The target was the DUF465 domain-containing protein from Aureimonas, possibly just one domain of it.

Target sequence: MGDQEQAALRLQASRLRQEHADFDAAINAMELLGCDRLQIQRMKKKKLAVKDRLQDVEDQIIPDISA

Starting nanobody, numbered sequentially along the chain: DVQLVESGGGLVQAGGSLRLSCAASGFTFSSYNMYWGRQAPGKGREWVSGIMASSGITAYASSVKGRFTISRDNAKNTLYLQMNNLKPEDTALYYCVKILIPYGSGVRLGEGSFYWGQGTQVTVSS

The predicted pose of the binder on its target:
Amino acid sequence: MGDQEQAALRLQASRLRQEHADFDAAINAMELLGCDRLQIQRMKKKKLAVKDRLQDVEDQIIPDISA
Amino acid sequence: DVQLVESGGGLVQAGGSLRLSCAASGFTFSSYNMYWGRQAPGKGREWVSGIMASSGITAYASSVKGRFTISRDNAKNTLYLQMNNLKPEDTALYYCVKILIPYGSGVRLGEGSFYWGQGTQVTVSS
């Protein structure tokens, strides 16, 4: 569990958080702009997959807890 | 000042193709999800396609999927819509659409969260 491995995990988590936020914003826009339900559902499934991957990566990160 | 200037519309026969462009200025183009919307005569506005800022993932309305392709060129601050196999039902004023709030803000969008260009007319004759 080296420092380089933790840095890579944190970078990956940062990228996945951004991707998840992008999906969330896209779905919100699709709902407001009247996109059909099938395409919204497909985007929601992609967002869920990103969240699952993010959770897996975050579970491997050692928290930096300071007093 | 935010500006979205659409171009490339015109009159085309059914089965034809057009490529729409949207020149963007006044904001960091690469940081925003971008969309195409349209409004047919006597109808409300309809979402057509979107492209995500961070991933480049695209989505399409079922009525245009397989025929239309959204793309962006962040170096040129330009959004595109390639429209193939056009049908009379595609006749509409086509709008470039920007979210007013950057992605990742956590703020939920409302109807006032979008900036719409003036539009470019696409007319498909049979």

All structures and binding effects here were model predictions and should not be taken as experimental results.

## I57G

We began in the binder's CDR2 with I57G, at an isoleucine that rested against the target's F23. The short version: worse predicted binding. The model could no longer place the binder reliably, so we kept the starting design as our template. Glycine presumably left that aromatic ring without its hydrophobic partner.

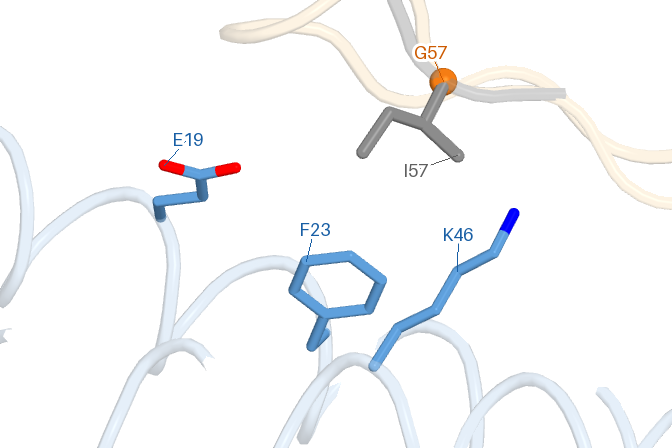
I57G laid onto the earlier pose near target E19, F23 and K46, with the old side chain gray, the new one orange and target residues blue. Throughout, dashed lines are the polar contacts of just the one model drawn; the text follows the consensus of the predictions, so the two can differ.

## A59W

Two residues along, A59W replaced an alanine that sat against the target's M43. From what the model said, it likely diminished binding. Again there was no trustworthy pose. A spot that fitted a methyl group may have had no room for tryptophan.

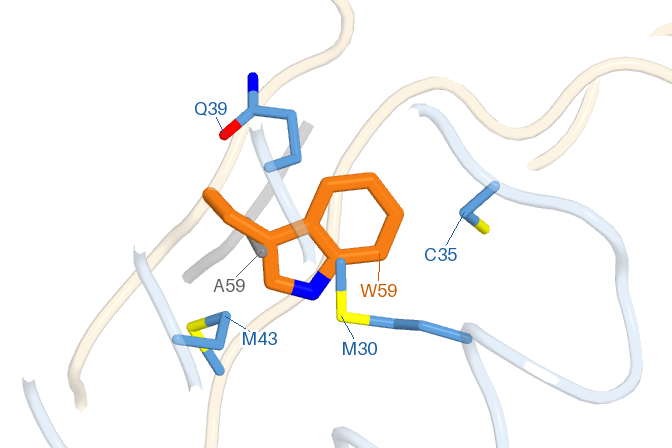
A59W with target M30, C35, Q39 and M43.

## G110T

In CDR3, G110T changed a glycine that only grazed the target's L32. With it in place, the modelled binder appeared to outbind the template, and it became our new template. T110 still just grazed L32, while the binder's Y103 came away from target D22. Those contacts did not explain the gain, though threonine may have steadied the loop.

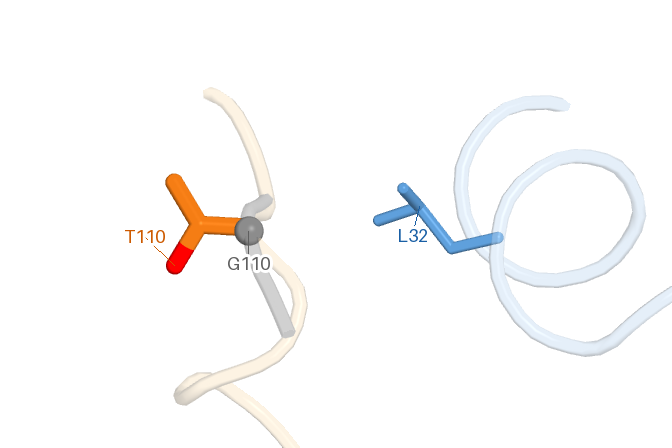
G110T beside target L32.

## S54G+G112D

Next came S54G+G112D. S54, in CDR2, lay against the target's D22 and hydrogen-bonded to it through backbone and side chain, while G112, in CDR3, had no lasting target contact. This pair versus the template: stronger, by prediction. We carried both forward.

G54 only brushed target Q18 and D22, but the binder's S55 took over the hydrogen bonding to D22. Binder I57 also reached target E19, M52 let go of target F23, and D112 stayed clear of the target. Perhaps glycine let CDR2 settle differently, but neither substitution was tested alone.

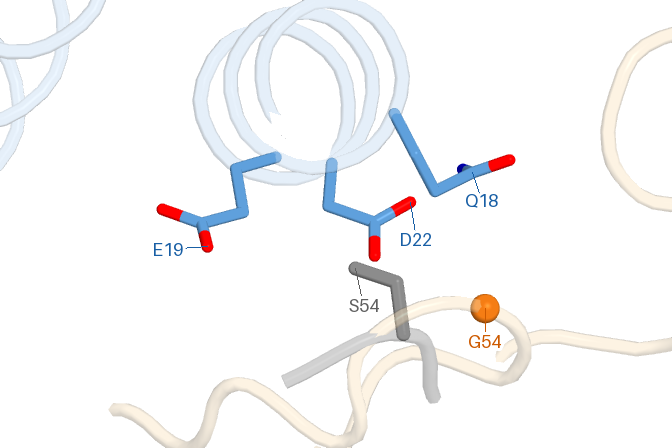
S54G with target Q18, E19 and D22.

## F114W

F114W enlarged a CDR3 ring that nestled against the target's A29, L32 and L33. I'd call it a heavy loser for predicted binding. No reliable complex emerged. Tryptophan kept the aromatic character, so my guess was that it was too bulky for this hydrophobic patch.

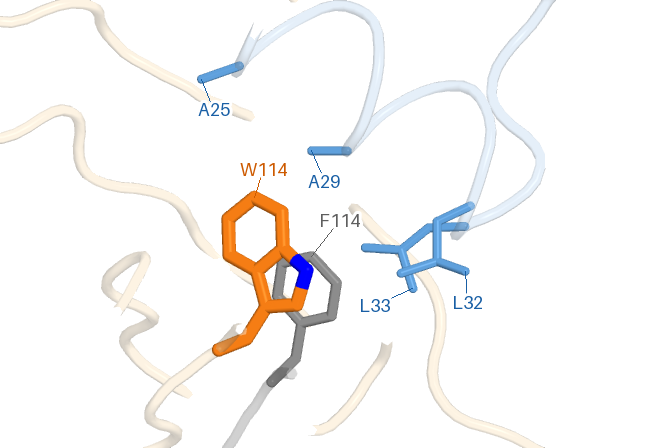
F114W with target A25, A29, L32 and L33.

## V97Y+E111L

V97Y+E111L altered two CDR3 residues that lightly touched the target, V97 at L33 and E111 at L32. The short version: binding was expected to be much worse. The model could not settle on a pose. Tyrosine may have crowded the site, or losing the glutamate may have upset the loop, and this mutant could not tell us which.

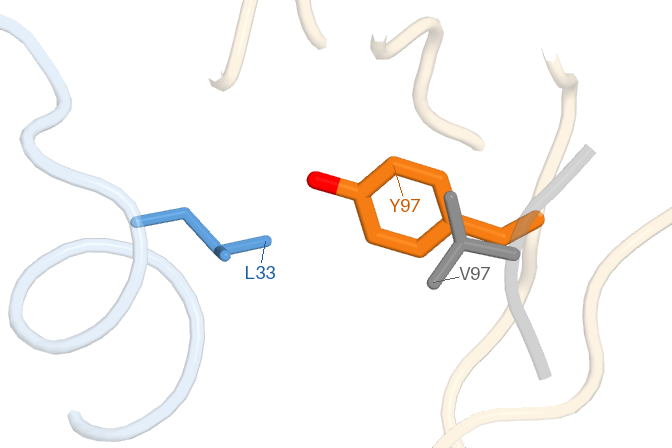
V97Y near target L33.

## L109F

L109F changed a CDR3 leucine that leaned on the target's N28 and hydrogen-bonded to it through the backbone. From what the model said, it likely had little or no effect on binding, so the template kept leucine. F109 preserved the hydrogen bond and spread across target A25, N28 and A29. Evidently, covering more surface was not enough.

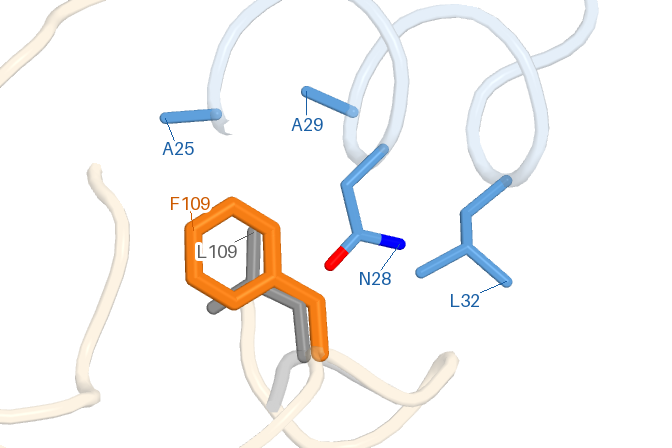
L109F with target A25, N28, A29 and L32.

## Y103M+E111I

We stayed in CDR3 for Y103M+E111I. In the template, Y103 lay against the target's Q18 and E111 skimmed L32. With the pair in place, the modelled binder appeared to underperform the template badly.

M103 lay on target A25 instead, and I111 skimmed L32 and L33. Binder N33 gained a hydrogen bond to the backbone of target D22, and M52 regained target F23. However, binder Y35 left target L33, and S55 lost its hydrogen bonding to D22. That loss may have mattered, though I could not assign it to either substitution.

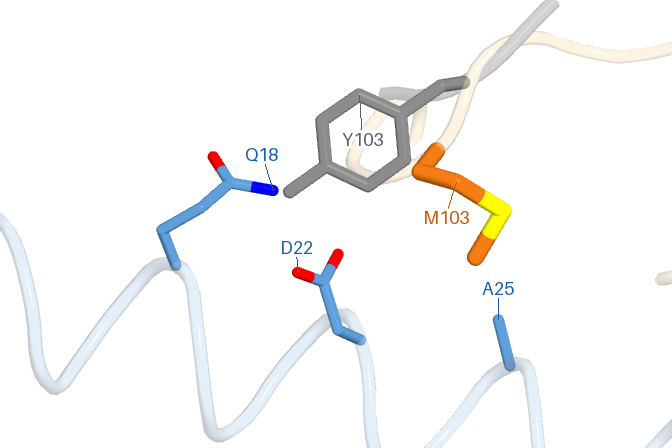
Y103M with target Q18, D22 and A25.

## R108K

R108K kept a positive charge in CDR3. The arginine had started out in a salt bridge with the target's D24, but by now it only brushed N28. R108K versus the template: stronger, in the model's estimate. This mutant became the template. K108 held no lasting target contact, and binder L109 stopped resting against N28, so the contacts offered no explanation.

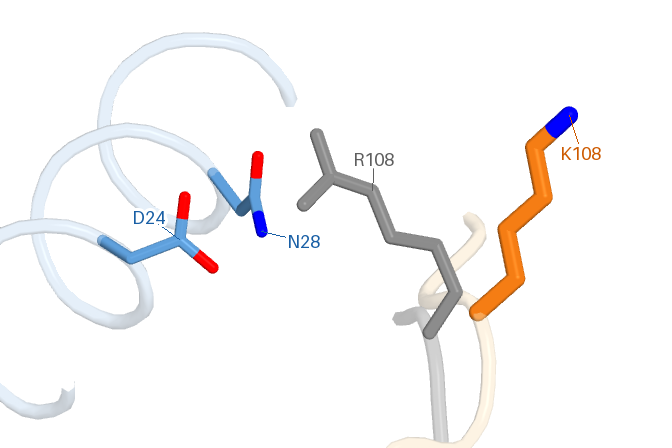
R108K with target D24 and N28.

## N33D+G106T

N33D+G106T paired a CDR1 asparagine that grazed the target's A25 with a CDR3 glycine that had no persistent target contact. I'd call the combination a big loser for predicted binding.

D33 put a negative charge near target D22, while T106 stayed off the target. Binder S55 picked up target E19, and W47 lost its backbone hydrogen bond with target G34. Repulsion was a plausible cause, but the pair alone could not establish that.

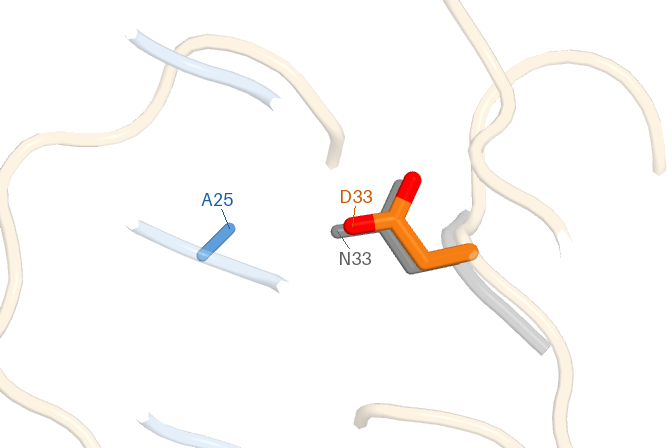
N33D beside target A25.

## I101A

I101A trimmed a CDR3 side chain that had no stable contact with the target. The short version: the model predicted far weaker binding. A101 made no such contact either. Binder I57 lost target E19, while L109 returned to target N28. I suspected that the isoleucine had supported the binder's loops from within.

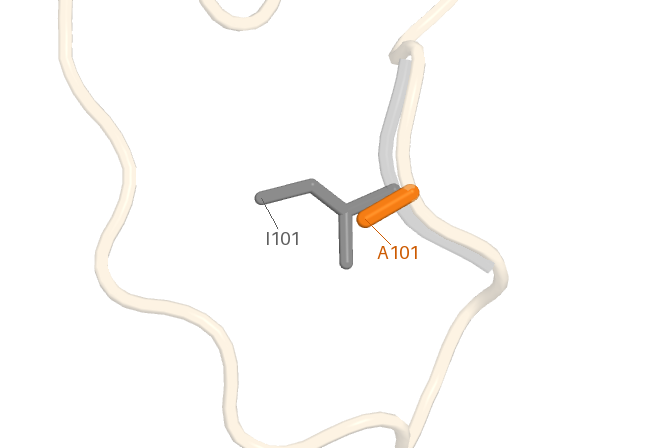
I101A, with no target residue close enough to draw.

## E111I+F114I

E111I+F114I brought us back to the target's hydrophobic patch, where binder E111 brushed L32 and F114 covered A29, L32 and L33. From what the model said, the pair likely diminished binding sharply.

I111 now pressed against L32, and I114 held both leucines but missed A29. Elsewhere, binder A59 lost target M30, and L109 regained target N28. Isoleucine may have lacked the ring's reach, although the substitution at 111 could also have been responsible.

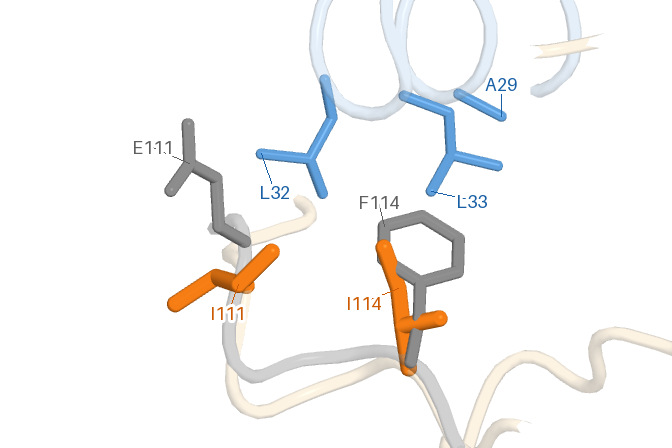
E111I+F114I with target A29, L32 and L33.

## N33D

Then came N33D by itself, at the asparagine that grazed the target's A25. With it in place, the modelled binder appeared to fall far short of the template. D33 again sat near target D22, and binder S55 again met target E19. This substitution was enough for a large loss, probably because the two aspartates repelled each other.

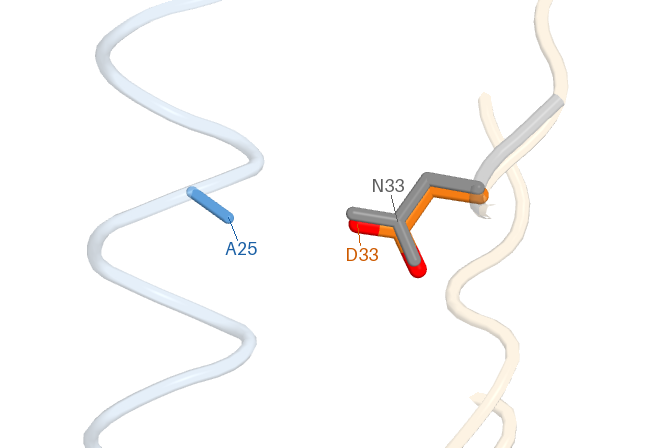
The single substitution N33D near target A25.

## G106T

G106T was also tried alone, at the CDR3 glycine with no lasting target contact. G106T versus the template: much weaker, by prediction. T106 gained no contact, so the interface gave no clue. The loop may have needed a backbone shape that glycine adopts more easily. Each half of the earlier pair was therefore costly in the model.

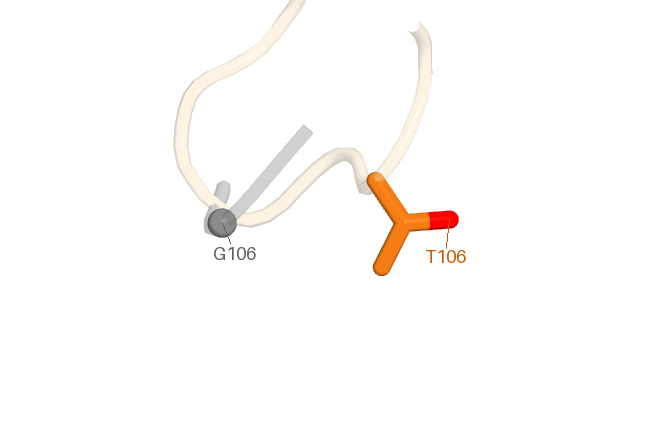
G106T, with the old binder laid onto the new pose and no target residue close enough to draw.

## Y35F+F114I

Y35F+F114I changed two aromatic residues on the same patch. Y35, in CDR1, sat on the target's A29 and L33, and F114 touched those plus L32. I'd call this pair a major loser for predicted binding. It gave no dependable pose. Both mutants carrying F114I had now fared badly, so I could not say whether the tyrosine's hydroxyl mattered.

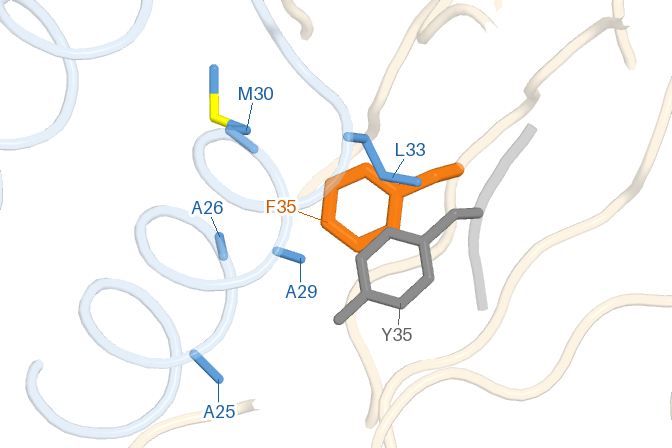
Y35F with target A25, A26, A29, M30 and L33.

## I57R

I57R put a positive charge where the binder's isoleucine lay against target E19 and F23. The short version: much poorer computed binding. Arginine might have paired with E19, but the model found no convincing placement for the binder. Together with I57G, this suggested that F23 needed a compact hydrophobic partner.

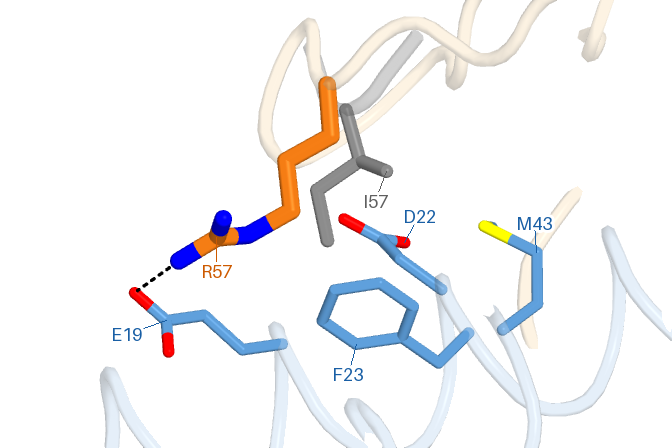
I57R with target E19, D22, F23 and M43.

## E111D+F114P

E111D+F114P shortened the glutamate that skimmed the target's L32 and replaced the ring over A29, L32 and L33. From what the model said, it likely weakened binding, and the template stood.

D111 still skimmed L32, while P114 touched both leucines but not A29. Binder V97 moved onto target L33, and A59 lost target M30 and M43. Poorer coverage of the patch was again a possible cause, though proline was never tested alone.

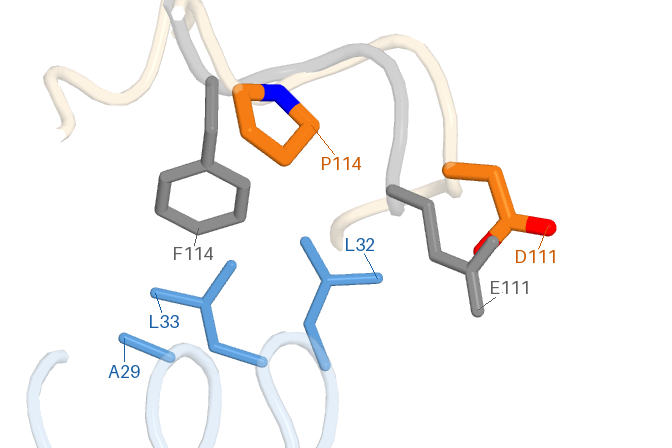
E111D+F114P with target A29, L32 and L33.

## The design and its target

The best design carried S54G+R108K+G110T+G112D. It was predicted to bind far better than the start, with moderate confidence in its interface.

Final sequence: DVQLVESGGGLVQAGGSLRLSCAASGFTFSSYNMYWGRQAPGKGREWVSGIMAGSGITAYASSVKGRFTISRDNAKNTLYLQMNNLKPEDTALYYCVKILIPYGSGVKLTEDSFYWGQGTQVTVSS

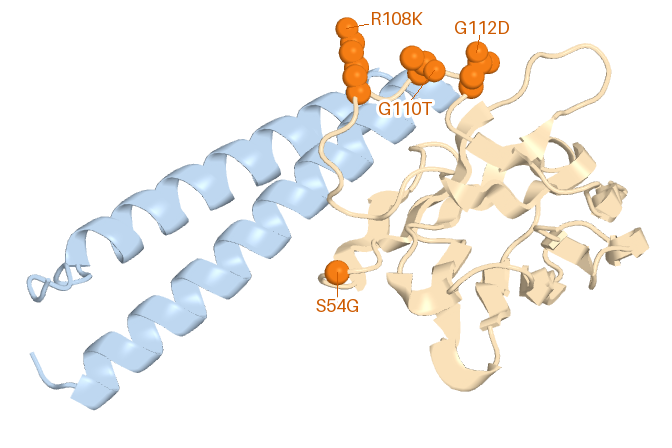
The final complex, with the target pale blue, the binder pale orange and the side chains that differ from the start as orange spheres.

So what did this target want? The predictions favored aromatic cover for its helical patch of A29, M30, L32 and L33, supplied by binder Y35, F114 and the framework's W47 and W116. W47 also made backbone hydrogen bonds with target L33 and G34. Every mutant that replaced F114 did worse, although only tryptophan was tested alone.

In CDR2, the predictions favored hydrophobic I57 against target F23 and small A59 against M30 and M43, with M52 resting on D22 and A26. Serines served the target's aspartates, with S55 hydrogen-bonding to D22 and the framework's S62 to D36 and Q39.

The model argued against a negative charge at binder position 33, near target D22, against tryptophan at 59 or 114, and against glycine or arginine at 57. It also favored keeping I101 and G106, though neither had a lasting target contact. The predicted gains came from substitutions that added no direct contact of their own, which suggested that loop shape counted alongside the side chains facing the target.